# Side-chain changes in a nanobody against a glycosyltransferase family 2 protein

The target was a glycosyltransferase family 2 protein from Corallococcus carmarthensis.

Target sequence: MSNPTPKRPRVSVVIPAFNVERYLGAALASALGQTVEDVEVVVVDDGSTDGTVAVARGQGDARVRVFENERNQGPARTRNVAIEQARGEWIAILDADDWWKQDRLERLLGNRPANDVP

Starting nanobody, numbered sequentially: QVQLQESGGGLVQTGGSLRLSCKASGRTFGINTMAWSRQAPGKQREFVASILLSDGITYYSGSVKGRFTVSRDNAKETVYLQMNDLKPEDSAVYYCAALVLDPDSDYDFIRVYWGRGTQVTVSS

Modelled complex:
């Protein structure tokens, strides 16, 4: 019996988030709107006290996965939690208060061969 | 160009132990993190444990914390997963992953290499 092949998005966009209800929507939209379509978006909320989790969970896109730390752990740990949850062949980190031009992932992947065999 | 070979899987009774190994080969310069994930039939792959190779800091999922230990042997480019007090819920294919940071992206872009997996079956 062969081992199951892991299902792997091409890119996991990881977004550590803390009290970014005003910014997270734009960050998510920019990640989901990339010209590279085979993505997942992993949001890890670091114990926000504002509407950050509601913004993250309110996306109507099945590619978004949301996790919550039980309490604030700090940005480095939150980023690492998001990396741990990523399933993709590549991980791209997007700050929750930032956004990407639509060809950001395409440009990043263009400098690495698509046939880079593990 | 990193190749990963897992080993050490098998059949074990509830309460038993196994140690998995993951040997990295090829262009292993630049591996920052080694990790273990698992996937049971019909379920999504889930994170198990990881170890940062620079300082040895480890992380565990809640479901395995206290029972599993990840460790490394840098001389052999090998990472281990010691699994104690195994439960039927731990039955899965266990996958090793190696994370290689892109030096030109200030760590914002990471290549992930996945192994082929090793089966762990825990009988009741």
């Amino acid at each position: 019996m062969s081992n199951p092949t892991p299902k792997r998005p091409r890119v996991s966009v990881v977004i550590p988030a803390f009290n970014v209800e005003r910014y997270l929507g734009a960050a998510l939209a920019s990640a989901l709107g990339q010209t590279v379509e085979d993505v997942e978006v992993v949001v890890v909320d670091d114990g926000s006290t504002d509407g950050t989790v509601a913004v993250a969970r309110g996306q109507g896109d099945a590619r978004v996965r949301v996790f919550e730390n039980e309490r604030n752990q700090g940005p480095a740990r939150t980023r690492n939690v998001a990396i741990e949850q990523a399933r993709g062949e590549w991980i791209a980190i997007l700050d929750a208060d930032d956004w990407w031009k639509q060809d950001r992932l395409e440009r990043l992947l263009g400098n690495r061969p698509a046939n880079d065999v593990p | 160009q990193v190749q990963l070979q897992e080993s050490g899987g098998g059949l074990v009774q509830t309460g038993g132990s196994l140690r998995l190994s993951c040997k990295a080969s090829g262009r292993t310069f630049g591996i920052n993190t080694m990790a273990w994930s698992r996937q049971a039939p019909g379920k999504q792959r889930e994170f198990v444990a990881s170890i940062l190779l620079s300082d040895g800091i480890t992380y565990y999922s809640g479901s395995v914390k206290g029972r599993f230990t990840v460790s490394r042997d840098n001389a052999k480019e090998t990472v281990y997963l010691q699994m104690n007090d195994l439960k039927p819920e731990d039955s899965a294919v266990y996958y090793c992953a190696a994370l290689v940071l892109d030096p030109d992206s200030d760590y914002d872009f990471i290549r992930v290499y996945w192994g082929r997996g090793t089966q762990v079956t825990v009988s009741s």

All structures and binding outcomes are predictions from modelled interfaces, not measurements.

## Y59→S/L99→I/I110→L/Y113→T

This candidate was predicted to bind less tightly than the starting design. In CDR2, binder S59 replaced ring packing against target R77 with hydrogen bonds to R77 and E84. In CDR3, I99 and L110 both packed against target I83, but T113 lost the tyrosine's hydrogen bond to target D116. The new contacts apparently did not offset the losses, and the starting design was kept.

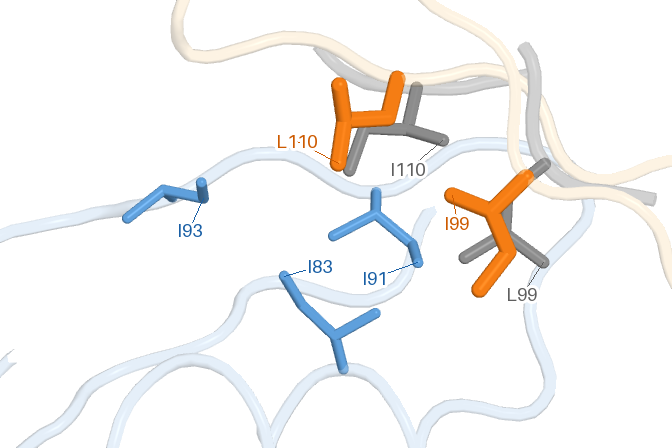
Binder I110→L/L99→I near target I83, I91 and I93, with old side chains gray, new ones orange and target residues blue. Each close-up shows one of several predicted models, with close polar atoms joined by dashes; a bond that most other predictions lack is treated as absent in the text.

## S50→H/D102→E/D108→F/R111→N

In silico, this candidate looked like a large downgrade and had no reliable placement on the target. Binder D102 and R111 had formed salt bridges with target R112 and D116, respectively, while D108 had paired its backbone with target I93 and S50 had grazed target E84. Asparagine cannot replace R111's charge, but no single cause could be identified.

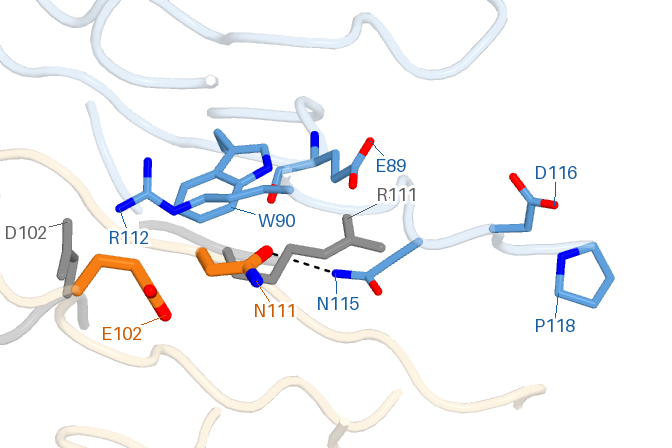
Binder R111→N/D102→E near target W90, R112 and D116.

## S50→D/Y59→H

These changes left predicted binding about the same. Binder H59 preserved the packing against target R77. D50 gained contact with target E84 but brought two negative charges together, effects that may have cancelled. The starting design remained the best so far.

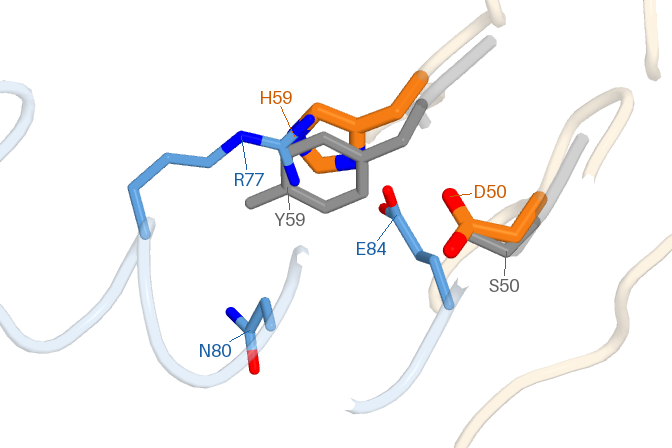
Binder Y59→H/S50→D near target R77, N80 and E84.

## F109→L/I110→D

Following these CDR3 changes, predicted binding was greatly reduced. Binder F109 had lain against target W90, A92, L108, L109 and R112, and the smaller leucine no longer reached L109 or R112. Binder D110 kept the backbone hydrogen bond to target I91 but lost the packing against it. Both changes thinned hydrophobic contact, which probably explained the decline.

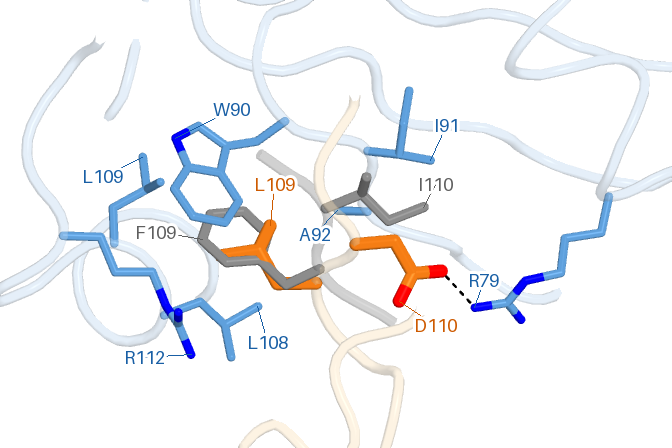
Binder F109→L/I110→D near target W90, I91, L109 and R112.

## F29→S/L101→P

Compared with the starting design, this pair produced tighter predicted binding and was carried forward. Neither binder position, 29 in CDR1 or 101 in CDR3, touched the target consistently before or after. Framework R45 gained a hydrogen bond to target R87, but the first candidate had gained it too, so the contacts did not explain the result. Proline may have stiffened the loop.

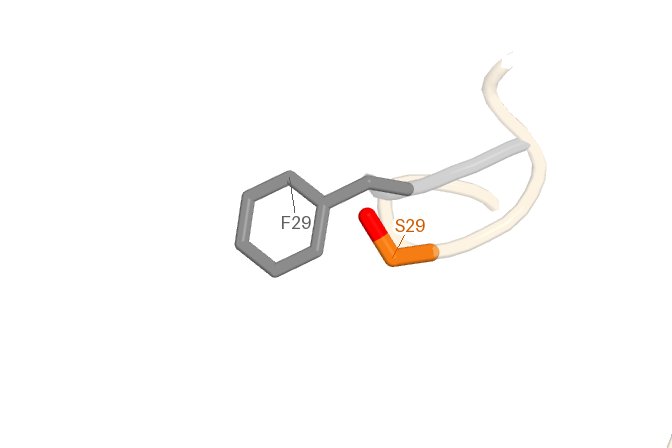
Binder F29→S, with no target residue close enough to be drawn.

## L99→D/D108→Y/V112→E

The binder bearing these changes was predicted to engage the target far less tightly than the best design so far, and no dependable complex emerged. Binder V112 had paired its backbone with target E89 and packed against E89 and I91, while L99 had grazed target I83 and I91. Carboxylates would plausibly be unwelcome on this hydrophobic patch, especially beside E89. The effect of Y108, at the backbone link to target I93, could not be separated.

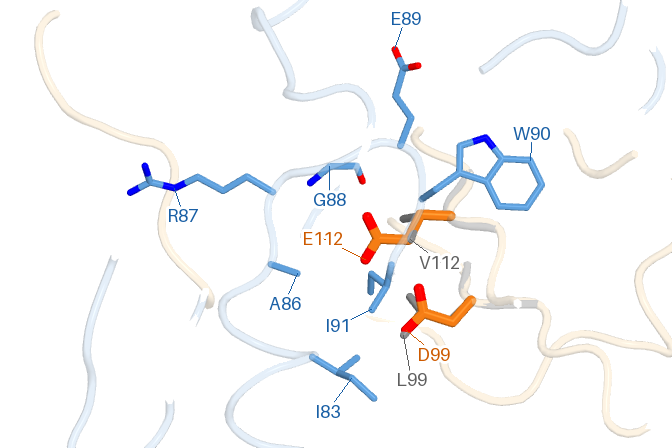
Binder V112→E/L99→D, overlaid on the earlier design's pose, near target I83, E89 and I91.

## R111→P/Y113→R

The modelled complex with this variant was much weaker than with the best design so far. Binder P111 still packed against target W90, as the arginine had, and R113 only brushed target V117, where the tyrosine had been making no stable contact. However, binder F109 and I110 both lost their packing against target I91, suggesting that proline may have distorted this stretch of CDR3.

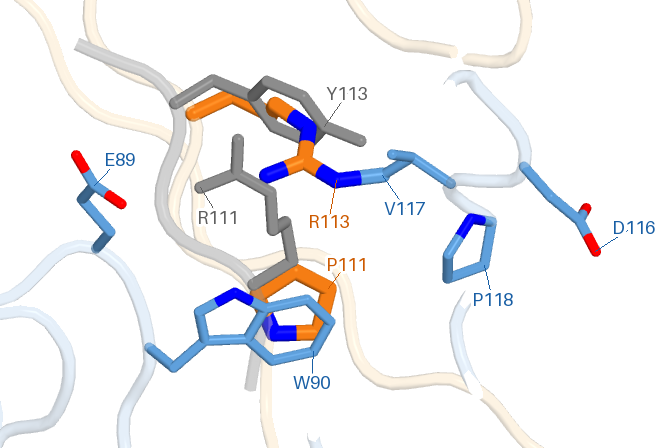
Binder R111→P/Y113→R near target W90, D116 and V117.

## D108→S/I110→T/V112→F/Y113→A

Checked computationally, this set looked like a major downgrade, and the binder shifted on the target. Binder S108 and T110 kept their backbone bonds to target I93 and I91, but the more polar T110 lost isoleucine's packing against I83 and I91. Binder F112 contacted those two residues but lost the backbone bond to target E89, perhaps because of its bulk. Position 113 remained without stable contact.

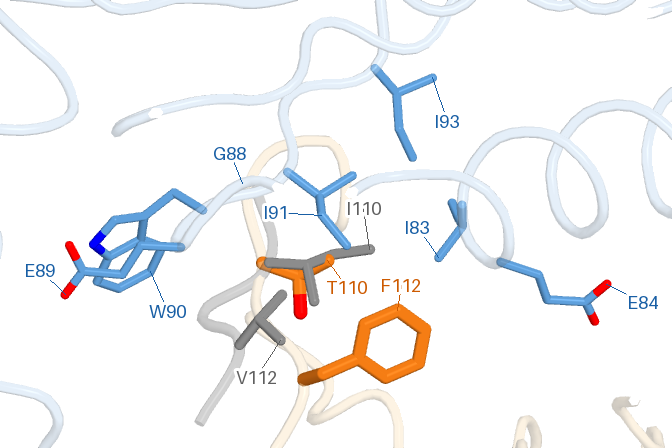
Binder V112→F/I110→T near target I83, E89 and I91.

## S105→G/F109→P

These changes made the binder's predicted binding worse. Binder P109 retained contact with target W90 and L108 but gave up the phenylalanine's reach to I91, A92, L109 and R112. G105 lost only a glancing contact with target L108, so the missing aromatic ring was the likelier cause.

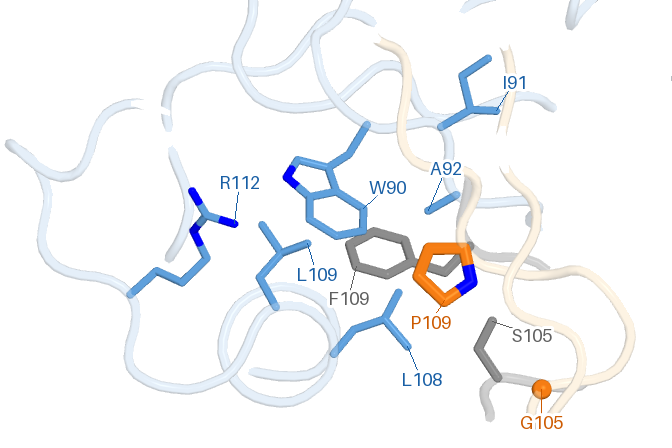
Binder F109→P/S105→G near target W90, A92, L108 and L109.

## T33→M/D55→G/S105→Y

After these changes, predicted binding was enhanced, and the candidate became the best design so far. In CDR1, binder M33 reached target N80 and I83, where threonine had made no lasting contact. Y105 packed against target L108, which serine had only grazed, and hydrogen-bonded to target N111. Position 55 in CDR2 stayed clear of the target. The longer side chains plausibly widened the interface, although binder Y107 and D108 also gained polar bonds to target R79.

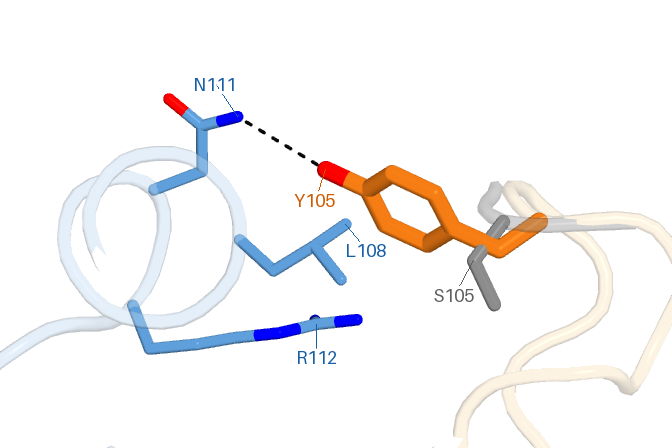
Binder S105→Y near target L108, N111 and R112.

## I57→S/L99→M/Y107→G/D108→L

Relative to the best design so far, this set produced tighter predicted binding and was carried forward. Binder M99 turned leucine's marginal contact with target I83 into packing. L108 kept the backbone bond and packing with target I93, now through a hydrophobic side chain. Binder positions 107 and 108 both lost their bonds to target R79, which therefore seemed dispensable, and position 57 made no stable contact. Better hydrophobic matching may have driven the gain.

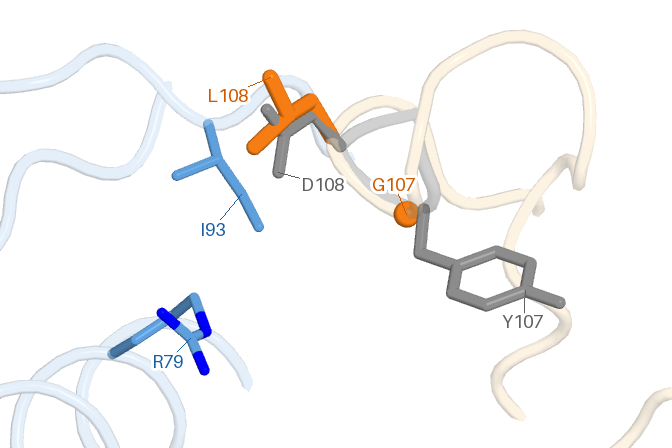
Binder D108→L/Y107→G near target R79 and I93.

## S50→A/Y59→W/D102→S/L108→P

This binder was predicted to engage the target far less tightly than the best design so far. Binder A50 lost serine's hydrogen bond to target E84, W59 only skimmed target R77 and E84, and S102 lost the salt bridge to target R112. P108 retained its contacts with target I93. Binder M33 and M99 also came away from target I83, suggesting a broader loosening along that helix.

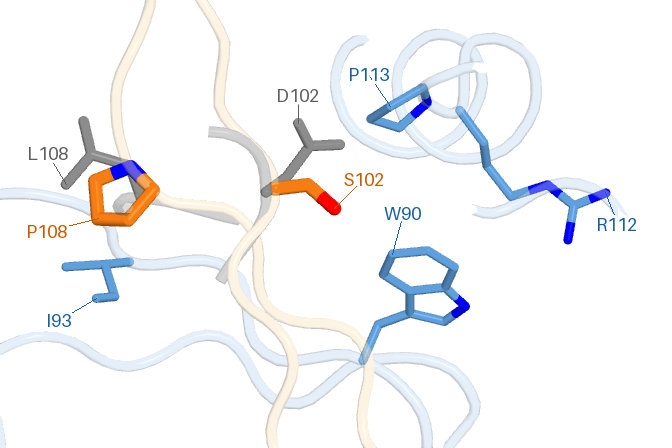
Binder L108→P/D102→S near target W90, I93 and R112.

## Y59→W/I110→P

The complex with this variant was predicted to be much weaker, and its arrangement was uncertain. Binder I110 had packed against target I83 and I91 and hydrogen-bonded to the I91 backbone. Proline lacks an amide hydrogen and could have disrupted this pairing. W59, replacing the tyrosine against target R77, may also have contributed.

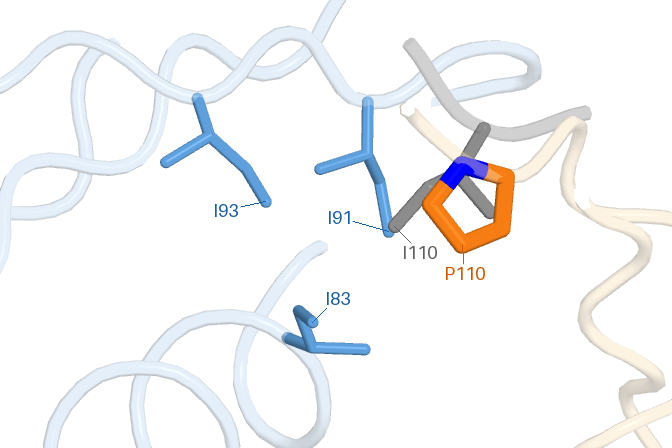
Binder I110→P, overlaid on the earlier design's pose, near target I83, I91 and I93.

## D102→S/G107→F

In the model, this pair looked like neither a gain nor a loss, and it was not retained. Binder F107, like glycine, only grazed target I93. S102 again lost the salt bridge to target R112, which suggested that this bridge contributed little and was not the main cause of the earlier decline involving D102→S.

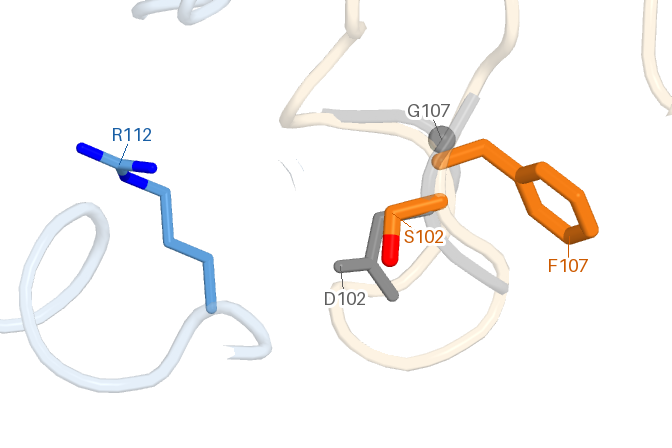
Binder G107→F/D102→S near target R112.

## Y59→P/G107→H/L108→Y/F109→N

These changes made the candidate a poorer predicted binder than the best design so far. Binder P59 still packed against target R77, H107 only brushed target I93, and Y108 kept its I93 contacts while adding a hydrogen bond to target D95. Binder N109 bonded to target R104 but retained only L108 among phenylalanine's packing partners. That loss probably outweighed the polar gains, although binder Y105 also left target L108, and binder R111 lost its salt bridge to target D116.

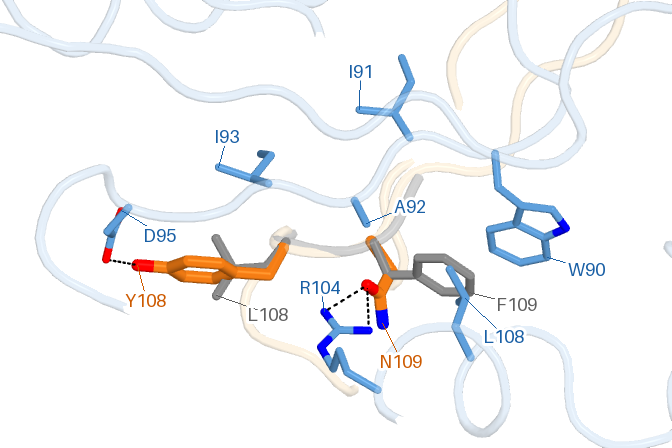
Binder F109→N/L108→Y near target W90, I93, D95 and R104.

## Final design

The best design overall carried F29→S/T33→M/D55→G/I57→S/L99→M/L101→P/S105→Y/Y107→G/D108→L. It was predicted to bind far better than the starting nanobody, with a confidently modelled interface.

Final sequence: QVQLQESGGGLVQTGGSLRLSCKASGRTSGINMMAWSRQAPGKQREFVASILLSGGSTYYSGSVKGRFTVSRDNAKETVYLQMNDLKPEDSAVYYCAAMVPDPDYDGLFIRVYWGRGTQVTVSS

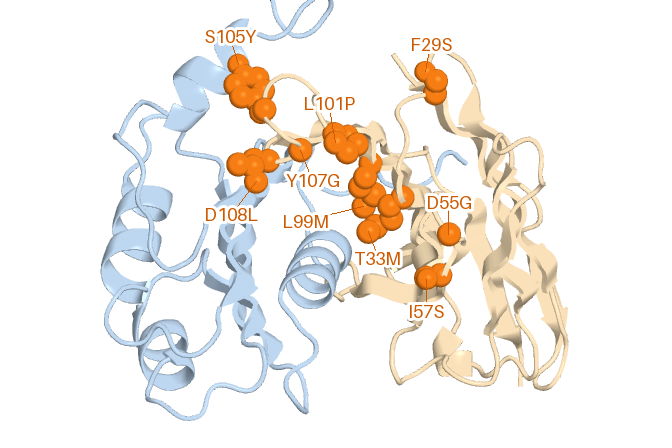
The whole final complex, with the target pale blue, the binder pale orange and changed side chains as orange spheres.

## What the predictions favor

The predictions favor a CDR3 whose residues 108, 110 and 112 pair by backbone hydrogen bonds with target I93, I91 and E89, respectively, and carry aliphatic side chains: leucine, isoleucine and valine. Between them, binder F109 covers the patch around target W90, L108 and L109, and binder R111 lies against W90 and pairs with target D116.

Around this core, the favored design places methionines at binder 33 and 99 against target I83, binder Y105 against target L108 and N111, and binder S50 against target E84. Framework residues, never varied, add contacts with the target's N-terminal segment and R87. Binder 107 and the salt bridge from binder 102 appear more forgiving.

The predictions argue against smaller or polar residues at binder 109, polar residues at 110, acidic ones at 99 or 112, bulk at 112, proline at 109 to 111, and tryptophan at 59. Every change was tested alongside others, so these individual preferences remain inferences.